User: How does this starting minibinder sit on its target, large ribosomal subunit protein bL21 from unclassified Candidatus Dependentiae?

Starting design: SELREFVDIRISLLRRMREVGYSADLIKMVANLFLQEIRVKAGGDEELLREAKRYFLRELERILQ

Target: MEYTEIPVFEKYALFQTGGKQYQAIPGKTVAIEKIEGEAGQELVFNEVLFRKNGENSFEIGQPFVKGAQIKASIVKQHKTAKVVVFKFKRRTKYRTKTGHRQKQTIIRITEI

Here is the predicted structure of the unmutated complex.
């Protein structure tokens, strides 16, 4: 099934923090692995893997795009809801135990 | 065509990402973004989209082996 309403962004970047990669879109929020800080605190990420600044304007890092920064601010600190997944089969039950809640920091991208 | 050049630019970028050592997972992430751009560029022409998508995915497979 194809999704024809997925938005196309003129500008975005991929950055790395905590060993994980995230898409940064100006003005949008993203949930990242927790980092220390309070709401409103400004953050700068220097590990920019990839940056698009127009339809055919791309920068590829080797491993990081030199001089590139992602600027963001903390919106809130939060823990994901505990997820319980039930799968039922005639003879077996999928067992879900453990409520590991991921600690996340919600940030808003201000500049890429 | 204009769409073919649009697709070729993006295939070339994915190939360069492979050459510089990006993981298959990262390349797939970027490729998914490019697929959405190709869909929009096709402008609702379903046959053109189908052909471009088939070509793009074939080249992606070759890049990732």
């Amino acid at each position: 099934m194809e999704y024809t309403e997925i938005p196309v962004f003129e500008k975005y970047a991929l950055f790395q923090t905590g060993g994980k990669q995230y898409q940064a879109i100006p003005g949008k929020t993203v949930a990242i692995e927790k980092i220390e800080g309070e709401a409103g605190q400004e953050l700068v990420f220097n590990e920019v893997l990839f940056r698009k600044n127009g339809e055919n304007s791309f920068e590829i890092g080797q491993p990081f795009v030199k001089g590139a920064q992602i600027k963001a601010s903390i919106v809130k600190q939060h823990k994901t809801a505990k997820v319980v997944v039930f799968k039922f089969k005639r003879r077996t039950k999928y067992r879900t135990k453990t409520g590991h809640r991921q600690k996340q920091t919600i940030i808003r991208i201000t500049e890429i | 065509s204009e769409l073919r050049e649009f697709v070729d630019i993006r295939i070339s970028l994915l190939r360069r990402m492979r050459e510089v050592g990006y993981s298959a997972d990262l390349i797939k992430m970027v490729a998914n973004l490019f697929l959405q751009e190709i869909r929009v560029k096709a402008g609702g022409d379903e046959e053109l989209l189908r052909e471009a998508k088939r070509y793009f995915l074939r080249e992606l497979e070759r890049i990732l082996q």

Expert: Two binder helices lie against the target's strands and neighbouring loops. Helix 1 covers target F50, F58 and I60 with L13 and M17, while its R10 reaches the target loop carrying E55 and N56. In the connecting loop, binder Y22 hydrogen-bonds to the target backbone. Helix 2 runs across target L14, Y12 and V8, and its E37 pairs with target K52. All structures and binding outcomes here are computed predictions, with no measurements behind them.

User: The first trial is V20Y, in binder helix 1, where valine touches target Q62. What happens?

Expert: Predicted affinity is higher. Tyrosine keeps that contact and also reaches target I60. The benefit may come from the ring or simply from replacing valine, whose branched side chain suits helices poorly. This variant becomes the template, the best design so far, on which further mutations are made.

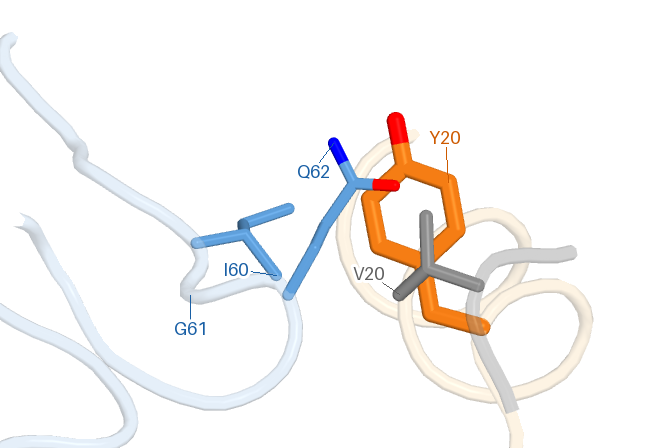
V20Y beside target I60, G61 and Q62, with the old side chain gray, the new one orange and target residues blue. Each close-up shows one of several predicted models, with close polar atoms joined by dashes; the discussion ignores those that don't recur across predictions.

User: What about L13W with E37W? Binder L13 rests on target F58 and I60, while E37 touches target V8 and forms the salt bridge with K52.

Expert: The pair is expected to reduce affinity sharply, so the template stays. No reliable binding arrangement emerges, leaving no contacts to interpret. Crowding or the lost charge pair could be responsible.

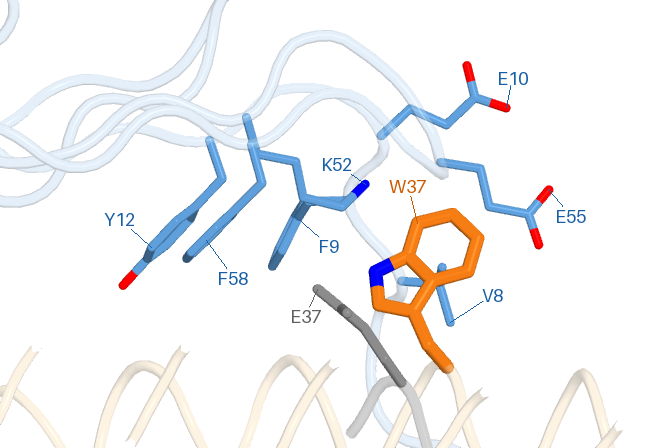
E37W with target V8, F9, E10, Y12, K52, E55 and F58.

User: In helix 1, R16 leans against target I60. How does R16G fare?

Expert: It is predicted to impair binding, and arginine stays. Glycine makes no lasting contact with the target, and its flexibility probably weakens the helix too.

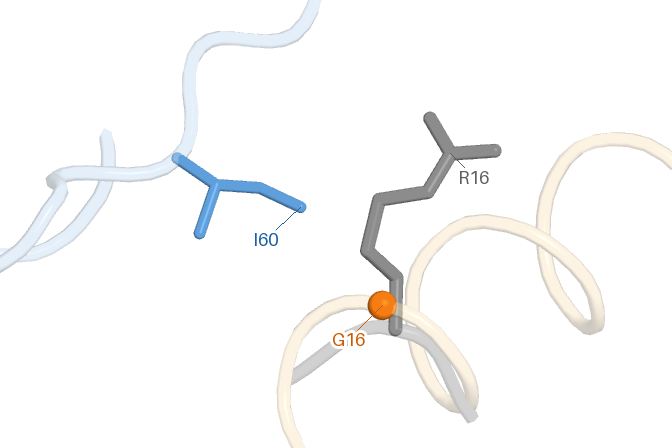
R16G beside target I60.

User: And K41D, in helix 2, where lysine forms a salt bridge with target E55?

Expert: Predicted affinity is about the same, and the template keeps lysine. Aspartate has no steady partner, binder F6 leaves target E55, and binder R10 loses its hydrogen bonds to that loop. These contacts apparently contribute little here.

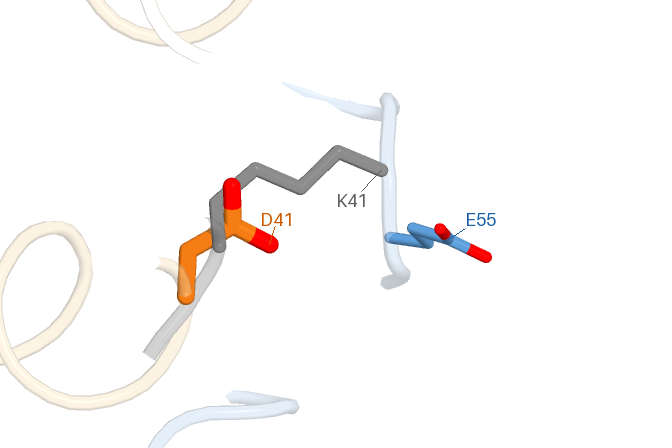
K41D beside target E55.

User: Next come L13V and M29W. Binder L13 touches target F58 and I60, and M29, in helix 2, touches target L14.

Expert: Together they are expected to enhance affinity, and both enter the template. Valine keeps leucine's partners and adds target F50, while tryptophan spreads over target L14, Q21 and Y22. Elsewhere, binder I9 meets target N56, though some contacts with target L49 and I6 drop away. Better coverage of the strands may explain the gain, but neither mutation can be credited alone.

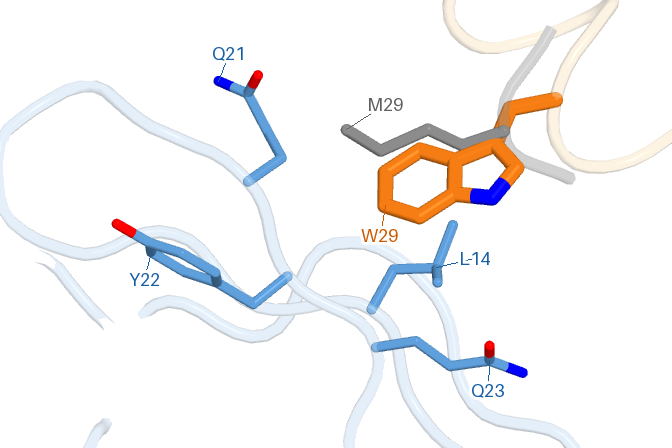
M29W with target L14, Q21, Y22 and Q23.

User: How about R10P with Y22F? Binder R10 lies against target F58, near K52, and hydrogen-bonds to N56 and the E55 backbone. Binder Y22 touches target I60 and G61 and hydrogen-bonds to the backbone of L49 and G61.

Expert: Predicted affinity is far lower, and neither is kept. Proline has no stable target contact. Phenylalanine sits against target L49, F50 and I60 but lacks the hydroxyl for hydrogen bonding. Proline probably also distorts helix 1, although the effects cannot be separated.

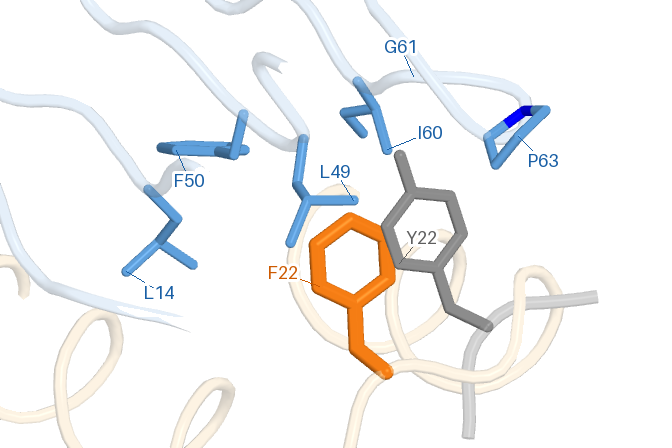
Binder Y22F with target L14, L49, F50, I60, G61 and P63.

User: What does I9Y do? This helix 1 isoleucine touches target N56 and F58.

Expert: It leaves predicted binding essentially unchanged, so isoleucine remains. Tyrosine keeps both neighbours and adds a hydrogen bond to the target N56 backbone. Meanwhile binder W29 loses target Y22 and binder F34 loses target F50, which may cancel any gain.

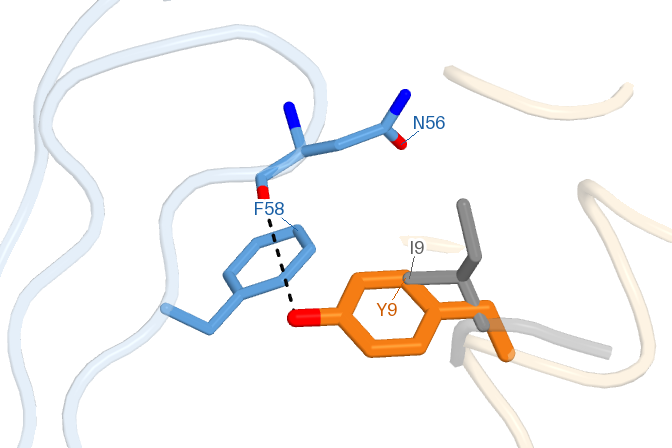
I9Y beside target N56 and F58.

User: Take M17Y with W29M. Binder M17 rests on target F50 and I60, and W29 covers target L14, Q21 and Y22.

Expert: This combination is expected to hurt greatly and is dropped. The new tyrosine keeps methionine's partners and hydrogen-bonds to the target L49 backbone, while binder M29 holds target Q21 and Y22 but misses L14. Binder V30 also loses target F50, and binder Y22 shifts from target I60 toward P63. The bulkier residue at 17 may displace its neighbours, and removing tryptophan may add to the cost.

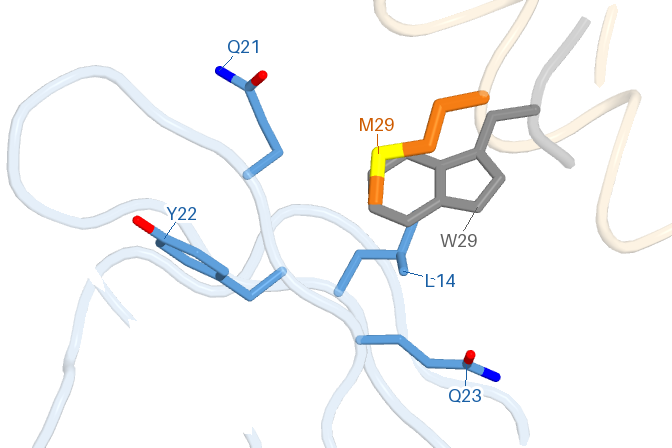
W29M with target L14, Q21, Y22 and Q23.

User: What of Y20H with Q36I? Binder Y20 touches target I60 and Q62, and Q36, in helix 2, touches target I6.

Expert: Predicted affinity is lower, leaving the template as it is. Both new residues keep those partners, and histidine adds hydrogen bonds to target Q62 and the G61 backbone. Such bonds may not repay the cost of shedding water, but other contacts shift too, and the cause is unclear.

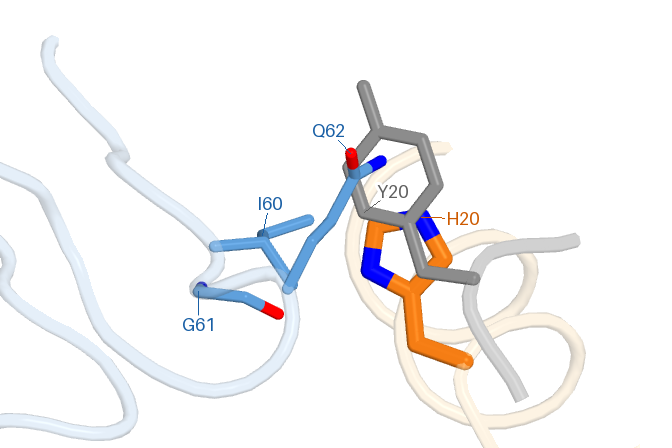
Y20H beside target I60, G61 and Q62.

User: In helix 2, L33 sits against target Y12. What follows from L33V?

Expert: The mutation is expected to reduce affinity, so leucine stays. Valine still touches target Y12, but binder W29 loses target Q21 and binder Y22 sits less closely against target G61. A shorter side chain less suited to a helix may loosen the fit.

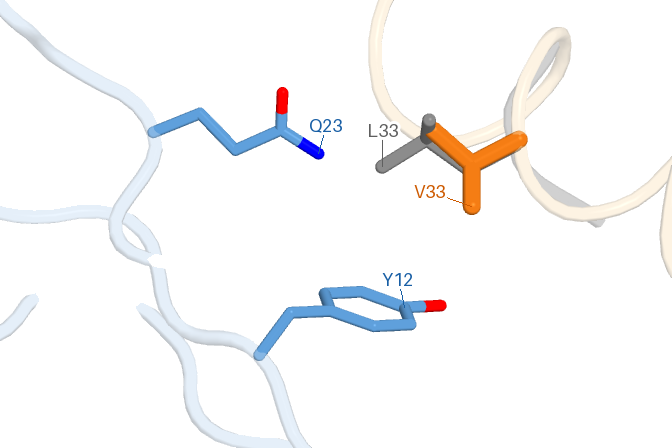
L33V beside target Y12 and Q23.

User: And Y22E with E37M? Binder Y22 lies by target I60 and bonds to the L49 and G61 backbone, while binder E37 meets target V8 and K52.

Expert: They are predicted to impair binding severely, and neither carries forward. The binder cannot be placed with confidence. Putting a charge beside a hydrophobic patch and removing a salt bridge are both plausible causes.

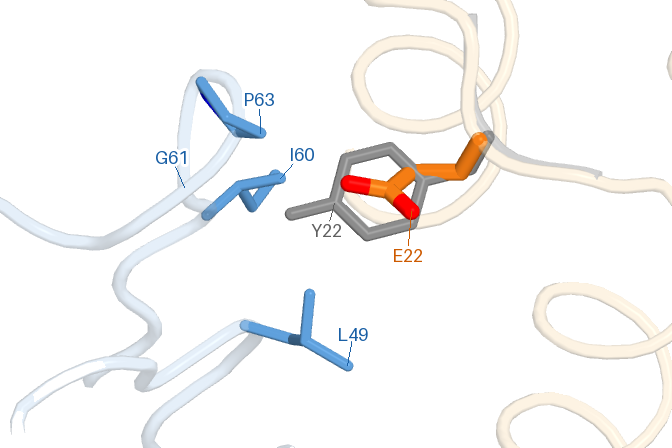
Binder Y22E, with the variant laid onto the template's pose, near target L49, I60, G61 and P63.

User: How does R10Y fare alone? The arginine touches target F58 and hydrogen-bonds to target E55 and N56.

Expert: Predicted affinity is much lower, so arginine remains. Tyrosine keeps only target F58, while binder I9 loses target N56 and binder F34 loses target F50. The missing hydrogen bonds are unlikely to be the whole explanation, since they also vanish with K41D at no evident cost. Arginine's long, flexible shape may fit where a rigid ring does not.

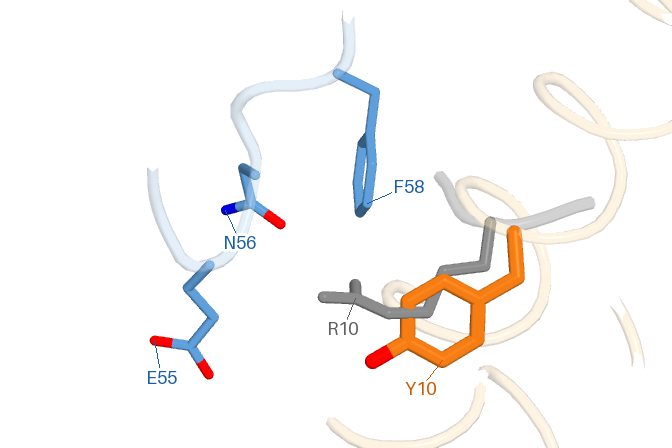
R10Y beside target E55, N56 and F58.

User: What about E37W by itself, replacing the glutamate that touches target V8 and pairs with target K52?

Expert: It is expected to hurt badly, and the template keeps glutamate. Tryptophan touches target V8, F9 and E10 and hydrogen-bonds to the F9 backbone, but the salt bridge is gone. The wider contact apparently cannot replace that charge pair, which may also help explain both paired trials involving this position.

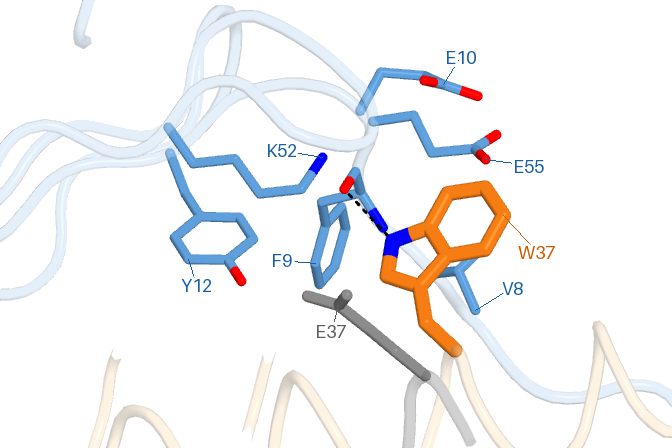
E37W with target V8, F9, E10, Y12, K52 and E55.

User: Binder Y20 lies against target I60 and Q62. What does Y20A do?

Expert: Predicted affinity hardly moves, and tyrosine stays. Alanine only grazes target G61 and Q62, so the ring's contacts seem dispensable. Since alanine favors helices, the earlier V20Y gain may owe more to removing valine.

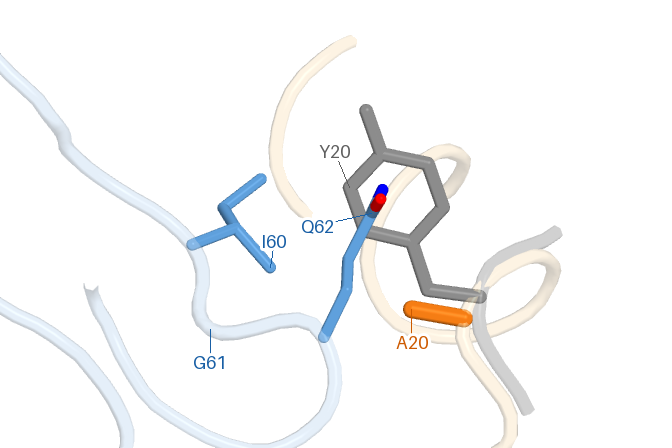
Y20A beside target I60, G61 and Q62.

User: And Y22H in the binder loop, where tyrosine touches target I60 and G61 and bonds to the L49 and G61 backbone?

Expert: This is predicted to improve binding and joins the template. Histidine keeps the hydrogen bond to target G61, gives up the one to L49, and nestles against G61 and P63. Binder L26 also regains target L49. The smaller polar ring may fit this target loop more comfortably.

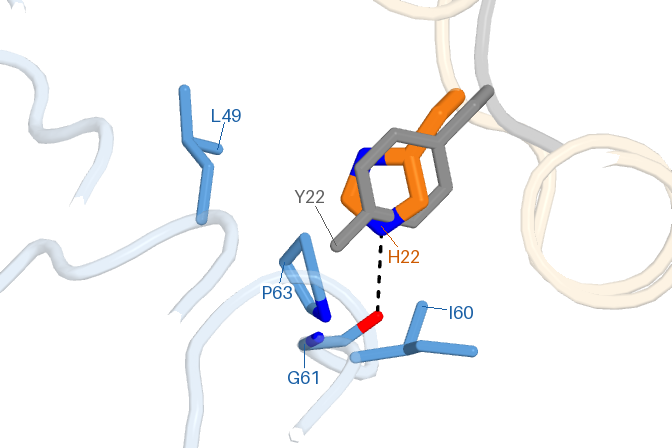
Binder Y22H with target L49, I60, G61 and P63.

User: What happens with H22Y and W29Q? Binder H22 meets target G61 and P63, and W29 now covers target L14, Q21, Y22 and Q23.

Expert: Predicted affinity is lower, so neither is adopted. Tyrosine again bonds to the target L49 and G61 backbone, while glutamine offers only a hydrogen bond to target Q23. Undoing the previous trial could account for the decline, so the cost of losing tryptophan's broad face is uncertain.

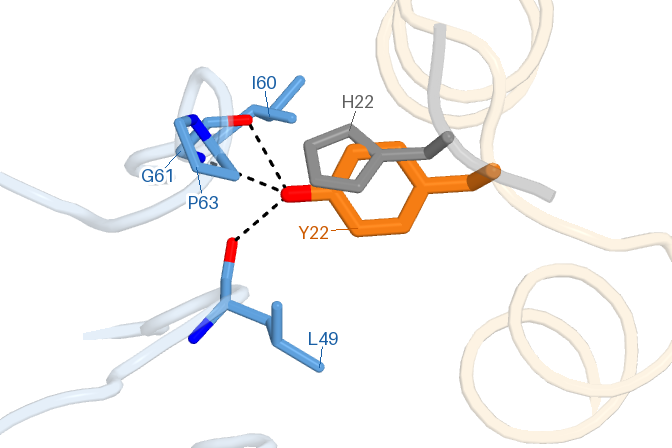
H22Y with target L49, I60, G61 and P63.

User: Which design ranks highest overall?

Expert: The template carrying L13V, V20Y, Y22H and M29W. Its predicted affinity is far higher than the starting design's, and its interface is modelled with confidence.

Final design: SELREFVDIRISVLRRMREYGHSADLIKWVANLFLQEIRVKAGGDEELLREAKRYFLRELERILQ

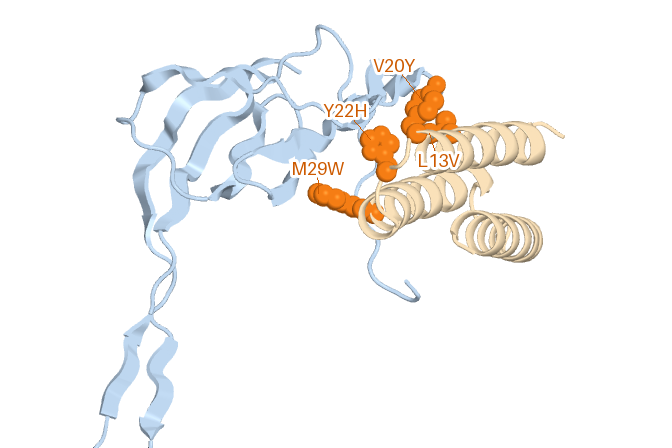
The whole final complex, with the target pale blue, the binder pale orange and side chains that differ from the start as orange spheres.

User: So what does this target want from a binder?

Expert: The predictions favor hydrophobic cover over target F50, F58 and I60, supplied by binder V13, M17, V30 and F34, with R16 alongside. They favor arginine at binder position 10, glutamate at 37 facing target K52, and histidine at 22 bonding to the target G61 backbone. Along helix 2, leucine is preferred to valine at 33, and tryptophan at 29 is favored in combination with V13. Binder positions 9 and 41 look more tolerant, and 20 accepts tyrosine or alanine.

They argue against large rings at binder positions 10 and 37 and glycine at 16. Paired trials also cast suspicion on bulky aromatics at 13 and 17, proline in helix 1 and a negative charge at 22. Extra contacts alone do not reliably raise predicted affinity, least of all when they cost the salt bridge to target K52.